# Side-chain replacements in a nanobody against an ASCH domain protein

The target is an ASCH domain-containing protein from the Terrabacteria group.

Target sequence: MIISERTAQFGWEDDDGRGMRIIRMIMDGSKTATCSPMFSYTEDELAEIYANKDQIVTVIDKDERPWCNIRMLDVFETPFGDPDPRLVSGEGAGEDAEKFRQDHRLEWKDWFEEQGYALTEQMMLVAEVFELVEVAE

Starting nanobody, numbered sequentially: QVQLQESGGGLVQAGGSLRLSCAASGTIRMIPKMGWYRQAPGKEREFVATISGRDKPKYADSVKGRFTISRDNAKNTVYLQMNSLKPEDTAVYYCAVQTFPPRIRKYWGQGTQVTVSS

A model of the two together, with the target as the first chain:
Amino acid sequence: MIISERTAQFGWEDDDGRGMRIIRMIMDGSKTATCSPMFSYTEDELAEIYANKDQIVTVIDKDERPWCNIRMLDVFETPFGDPDPRLVSGEGAGEDAEKFRQDHRLEWKDWFEEQGYALTEQMMLVAEVFELVEVAE
Amino acid sequence: QVQLQESGGGLVQAGGSLRLSCAASGTIRMIPKMGWYRQAPGKEREFVATISGRDKPKYADSVKGRFTISRDNAKNTVYLQMNSLKPEDTAVYYCAVQTFPPRIRKYWGQGTQVTVSS
């Protein structure tokens, strides 16, 4: 597999294996989108994310080990309270936007509490929609 | 772009102490998780300590009880107080900042040398 200079990293110290679970879902095709709160990005980080559209991106773990390549199909903004169907489906919620919201309320609970922020329906997300191209040998 | 500046490294005798500092600058929209890693010659970089936005620290087993991580949120600065230093602690120490999960970025400093003589 050819390693791209463009990367998407999943996993961090003390994540209880969540990063690797996400990577495995990307590799098995059950996860075809990801999102983050727009406010969590700097201007330069947002520019980089948007520049990944139509590019090959290498998925890496917390130790920067490459696992697979994806093609970034689209990058866009969508509100948490009315999320784009491609994001809802790509995150494994089918057509169920409320399941998508509840899953992310649970997933992000500790981080929002640590930061003192409320997760609101008006909060903008940056969504990345992608397809698997190749798994590392 | 986040930039990290480490300071406080140096040469110390075994049993001594050092205090490392790392100031983060640039546009940070959330309080980051900050931490320290180290790399000894011929070894892979290893985790030392992290602290979250609520100041909850985590430590590698090899440094528990000897090292203390802390942060000053007003200055976006993380500290590592290193006590009871051993020759095995000799390494380049790197400051790191981690962004919001699950799609994370890590930003690294250029490192500061800590040398512990016997």

Every structure and change in binding here is a computer prediction, with no laboratory measurement behind it.

## Round 1: T27I and P102A

With T27I in CDR1 and P102A in CDR3, the modelled interaction gets stronger. Position 27 goes from grazing target T42 to having no steady partner, and alanine gives up proline's packing against target W12 and I22. The gains lie elsewhere, including a hydrogen bond from framework Y37 to target E13. Removing proline may let CDR3 settle differently, though neither replacement is tested alone. This design becomes the incumbent, the one to beat.

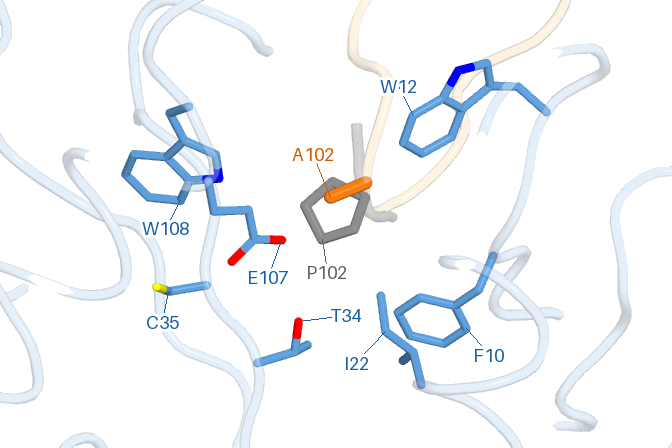
P102A near target F10, W12 and I22, with the old side chain gray, the new one orange and target residues blue. Only one of the repeated predictions is pictured each time, with dashes for its possible hydrogen bonds; the discussion ignores those that don't recur across predictions.

## Round 2: G53S and Y107N

G53S in CDR2 and Y107N in CDR3 weaken the modelled interaction. Serine adds a hydrogen bond to target E114, but the shorter asparagine loses tyrosine's hydrogen bond and packing with target E45. That loss may outweigh the gain. The incumbent stays.

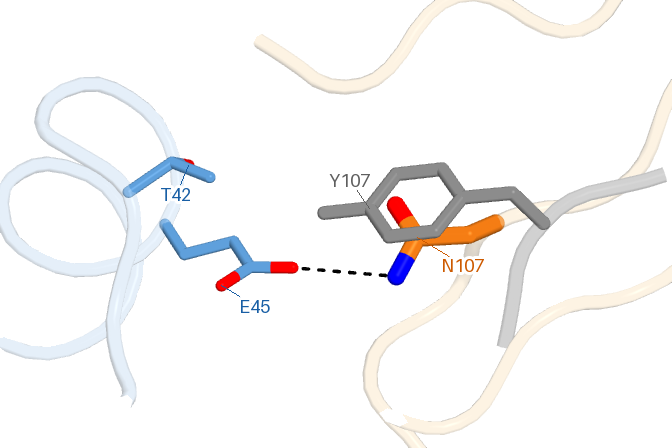
Y107N beside target T42 and E45.

## Round 3: R29E and Y107W

The modelled interaction gets far weaker with R29E in CDR1 and Y107W. Binder R29 hydrogen-bonds to the backbone of target F39 and Y41, and through its own backbone to target Y117. Glutamate loses all of this and brings negative charge to an acidic target. Tryptophan still lies against target E45, but without the hydrogen bond. Both replacements are dropped.

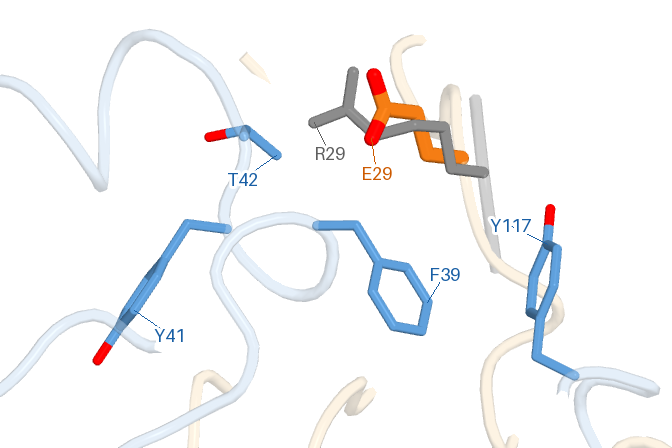
R29E with target F39, Y41 and Y117.

## Round 4: S52Q and G53A

Two CDR2 replacements, S52Q and G53A, leave the modelled interaction about the same. Glutamine reaches far enough to rest against target E114, while alanine, like glycine, only brushes it. A few contacts fade elsewhere, perhaps cancelling any benefit, and the incumbent remains.

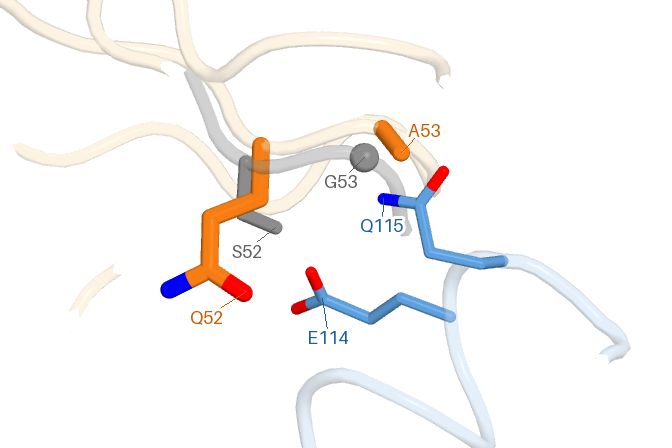
S52Q and G53A near target E114 and Q115.

## Round 5: R29K and R54P

Pairing R29K with R54P in CDR2 gives a weaker modelled interaction. Lysine keeps the positive charge but none of position 29's hydrogen bonds, suggesting that arginine's branched set of donors matters beyond its charge. Proline also loses R54's packing against target E114, so the cost may be shared. Neither is kept.

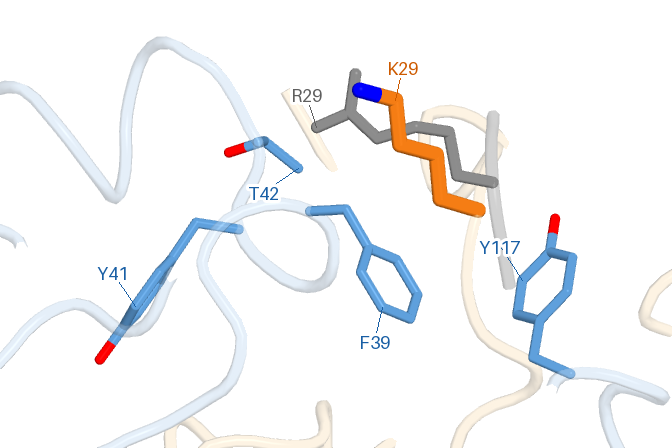
R29K near target F39, Y41 and Y117.

## Round 6: R29F and Y107K

R29F and Y107K also make the modelled interaction weaker. Phenylalanine finds new neighbors in target S40, W111 and Q115, but arginine's hydrogen bonds vanish and nearby CDR1 contacts rearrange. Lysine touches target E45 without a steady salt bridge, despite their opposite charges. The incumbent holds.

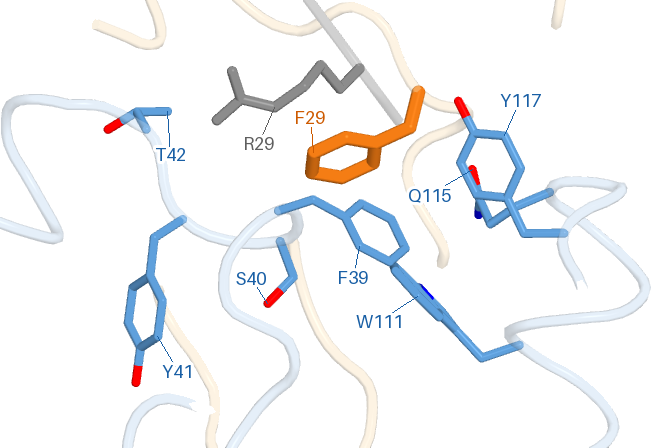
R29F among target F39, S40, W111 and Q115.

## Round 7: G26L and Y107F

With G26L in CDR1 and Y107F, the modelled interaction weakens. Leucine finds no lasting partner where glycine skimmed target T42. Phenylalanine keeps the ring against target E45 but lacks the hydroxyl that bonded to it. This hints that the hydroxyl is useful, although losing a flexible glycine could also hurt. The pair is discarded.

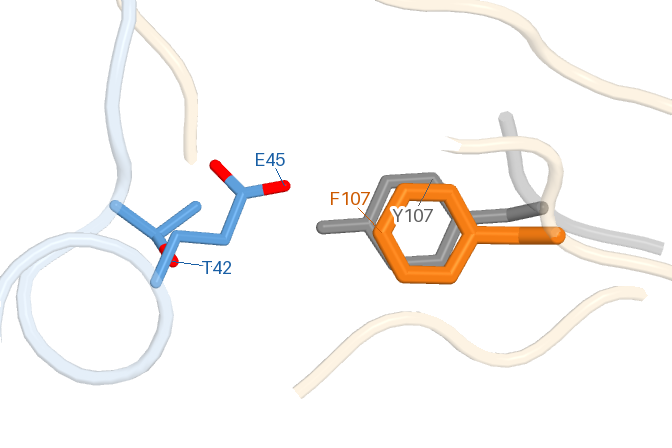
Y107F beside target T42 and E45.

## Round 8: I31T and Y107Q

A far weaker modelled interaction follows I31T in CDR1 and Y107Q. Yet threonine preserves the backbone hydrogen bond to target Q115, and glutamine still hydrogen-bonds to target E45. Packing at E45 and two other CDR3 contacts are lost, but these hardly explain so large a drop. The incumbent stays.

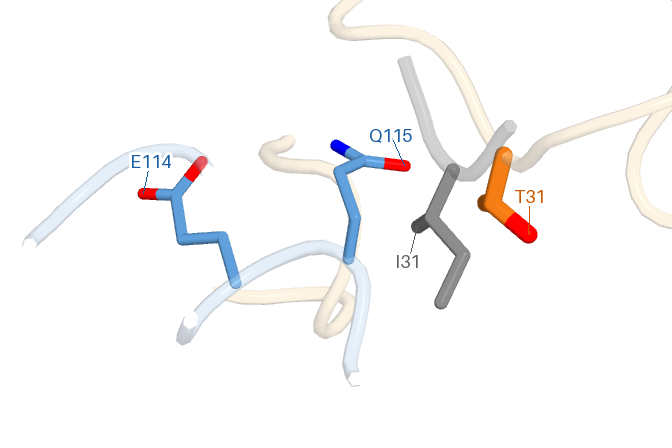
I31T near target E114 and Q115.

## Round 9: G53I and F100G

G53I, together with F100G in CDR3, weakens the modelled interaction. Isoleucine gains contact with target E114, but glycine vacates the ring's place against target S36, P37, W108 and W111, and does little in return. CDR1 also loses hydrogen bonds to target Q115 and Y117. The individual effects cannot be separated, and neither replacement is retained.

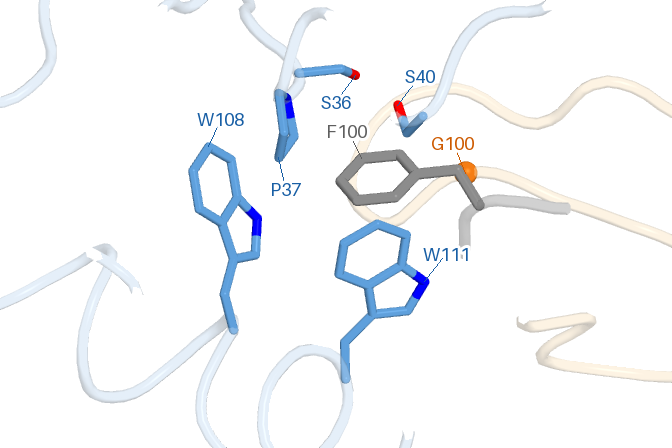
F100G beside target S36, P37, W108 and W111.

## Round 10: M30T and I31N

The modelled interaction comes out weaker with M30T and I31N in CDR1. Threonine still meets target S40 and W111, and asparagine keeps the backbone bond to target Q115. Neighboring binder R29, however, loses its bond to target Y117. The original hydrophobic side chains may help hold the loop in shape, and they stay.

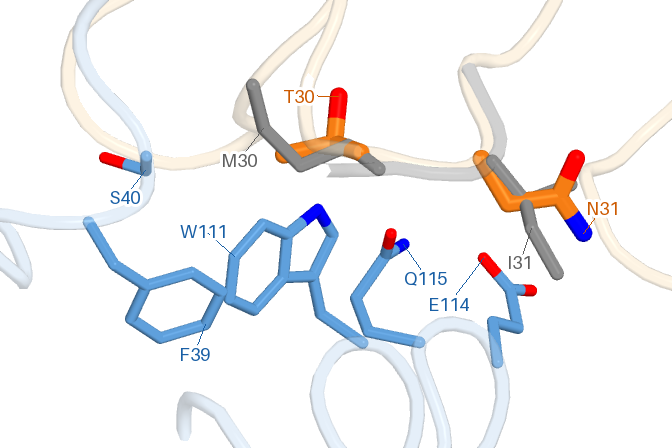
M30T and I31N near target S40, W111 and Q115.

## Round 11: P101V and R105F

P101V and R105F, both in CDR3, strengthen the modelled interaction. Valine keeps proline's contact with target W111 but not W12. Phenylalanine gives up arginine's hydrogen bonds to target S40 and salt bridge to E45, and instead lies across target Y41, E45, E48 and I49. Covering the nonpolar parts of this patch may be worth more than pairing with its charges. This design is the new incumbent.

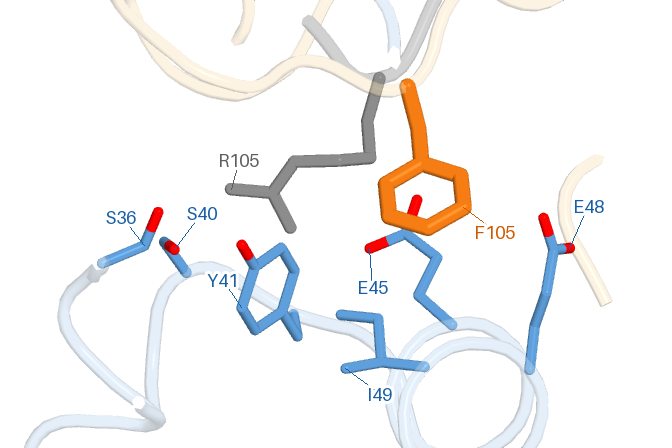
R105F against target Y41, E45, E48 and I49.

## Round 12: F100G and I104V

On this incumbent, F100G with I104V in CDR3 makes the modelled interaction stronger. Glycine again surrenders the ring's packing, but now forms a backbone-to-backbone hydrogen bond with target S40. Valine preserves isoleucine's backbone bond and packing with target Q9, and binder T99 gains a hydrogen bond to target E45.

The contrast with round 9 suggests that glycine's value depends on the surrounding loop, although its partner replacement differs too. Both replacements are carried forward.

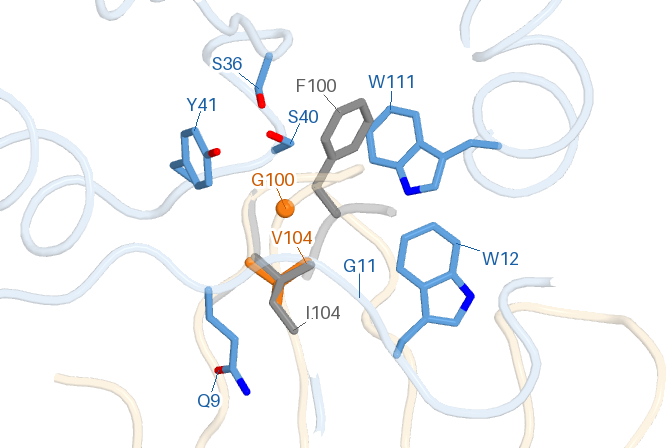
F100G and I104V with target Q9, S40 and W111.

## Round 13: G100A and R103Y

After G100A and R103Y in CDR3, the modelled interaction is far weaker. Alanine touches target W12 but loses the backbone bond to S40, perhaps because even a methyl group hinders close approach. Tyrosine keeps contact with target A8 and F10 and bonds to the T7 backbone, but forfeits arginine's salt bridge to E128 and backbone bond to Y41. The incumbent stands.

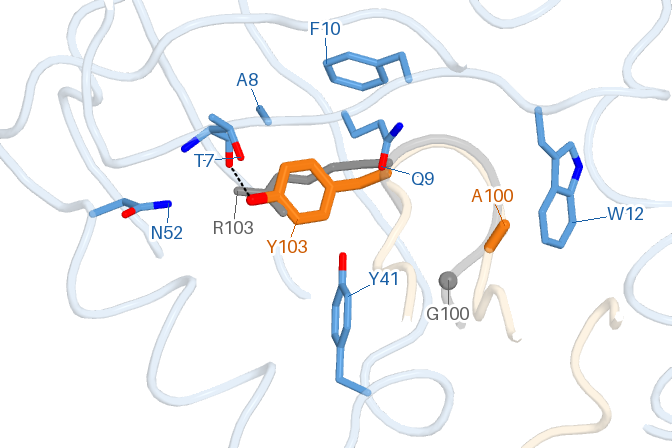
R103Y and G100A with target T7, A8, F10 and W12.

## Round 14: R103F and Y107A

R103F and Y107A yield a weaker modelled interaction. Phenylalanine retains contact with target A8, F10 and Y41 and adds I49, but cannot form the salt bridge to E128. Alanine loses hold of target E45 altogether. Both aromatic replacements at 103 thus point to a role for arginine's charge, though neither isolates it. This pair is dropped.

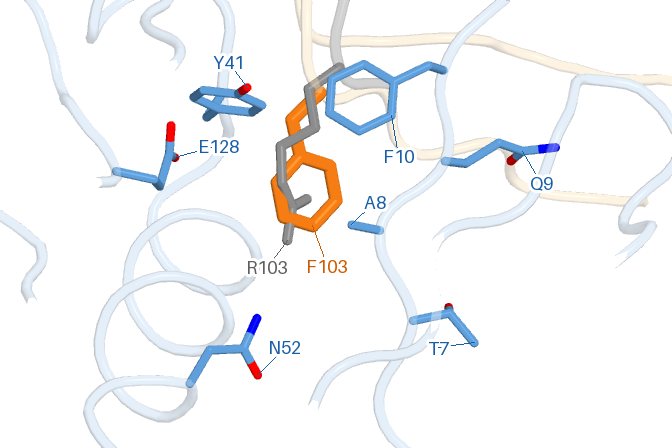
R103F near target A8, F10, Y41 and E128.

## Round 15: Q98R and F105R

The modelled interaction weakens with Q98R and F105R in CDR3. Arginine at 98 leans on target W12, which glutamine only grazed. Restoring arginine at 105 gives a salt bridge to target E48 but loses packing against Y41 and I49. Alongside round 11, this supports a ring at 105, and the incumbent keeps it.

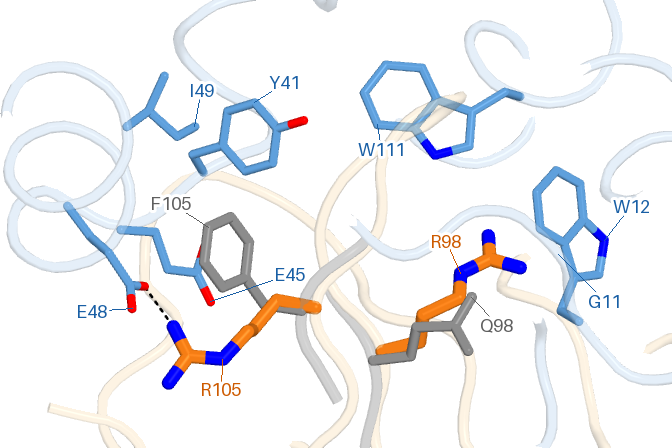
F105R and Q98R with target W12, Y41, E48 and I49.

## Round 16: S52R and Y107R

S52R and Y107R bring little change in the modelled interaction. Arginine at 52 forms salt bridges with target D14 and E114, and arginine at 107 forms one with E45. Meanwhile, binder R54 and T99 lose packing against E114 and E45, respectively. The new charge pairs may simply displace existing contacts, and the incumbent remains.

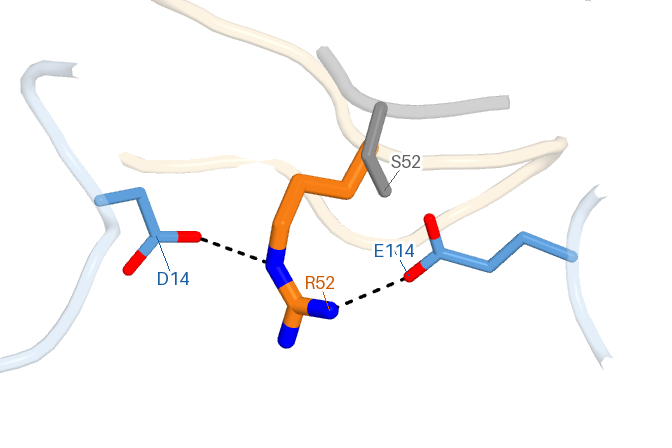
S52R with target D14 and E114.

## Round 17: V101T and A102M

With V101T and A102M, the modelled interaction is essentially unchanged. Threonine adds hydrogen bonds to target S36 and W108 while losing valine's contact with P37. Methionine reaches target R18, I22 and E107, beyond alanine's light touch, but binder R29 loses its bond to target Y117. Burying a polar group has a cost that may offset the new bonds. Neither replacement is adopted.

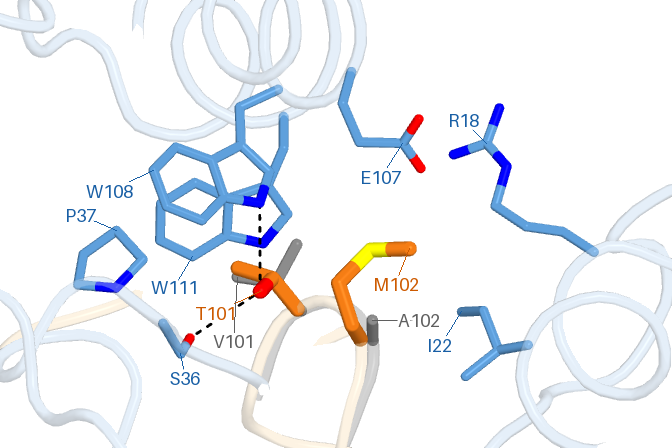
V101T and A102M with target I22, S36, W108 and W111.

## The resulting design

The best design comes from round 12 and carries T27I, F100G, P101V, P102A, I104V and R105F. Its modelled interaction is far stronger than the starting nanobody's, and the interface is predicted with confidence.

Final sequence: QVQLQESGGGLVQAGGSLRLSCAASGIIRMIPKMGWYRQAPGKEREFVATISGRDKPKYADSVKGRFTISRDNAKNTVYLQMNSLKPEDTAVYYCAVQTGVARVFKYWGQGTQVTVSS

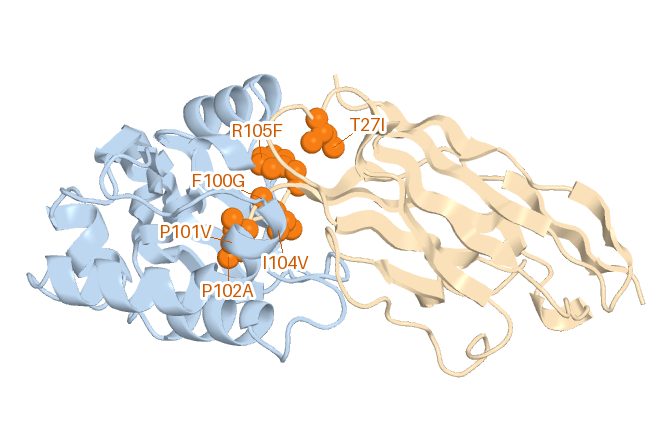
The whole complex, with the target pale blue, the binder pale orange and side chains that differ from the start as orange spheres.

## What this target wants

The predictions favor a CDR3 that combines backbone hydrogen bonds with well-placed nonpolar side chains. In the final loop, G100 and V104 pair with the backbone of target S40 and Q9, V101 rests against target P37, W108 and W111, and F105 covers target Y41 and I49. Positions 101 and 102 appear to tolerate other chemistry.

The predictions also favor keeping binder R29 for its hydrogen bonds near target Y41, R103 for its salt bridge to target E128, and hydrophobic M30 and I31 beside target F39 and Q115. Tyrosine suits position 107, where it both bonds to and lies against target E45. Only the arginine variant, paired with S52R, matches it.

Since replacements come in pairs, these preferences are inferences. The modelled results argue against replacing those anchors, enlarging G100 in the final loop, or adding positive charge merely because the target is acidic. Extra CDR2 contacts with target E114 bring no predicted gain in any combination tried.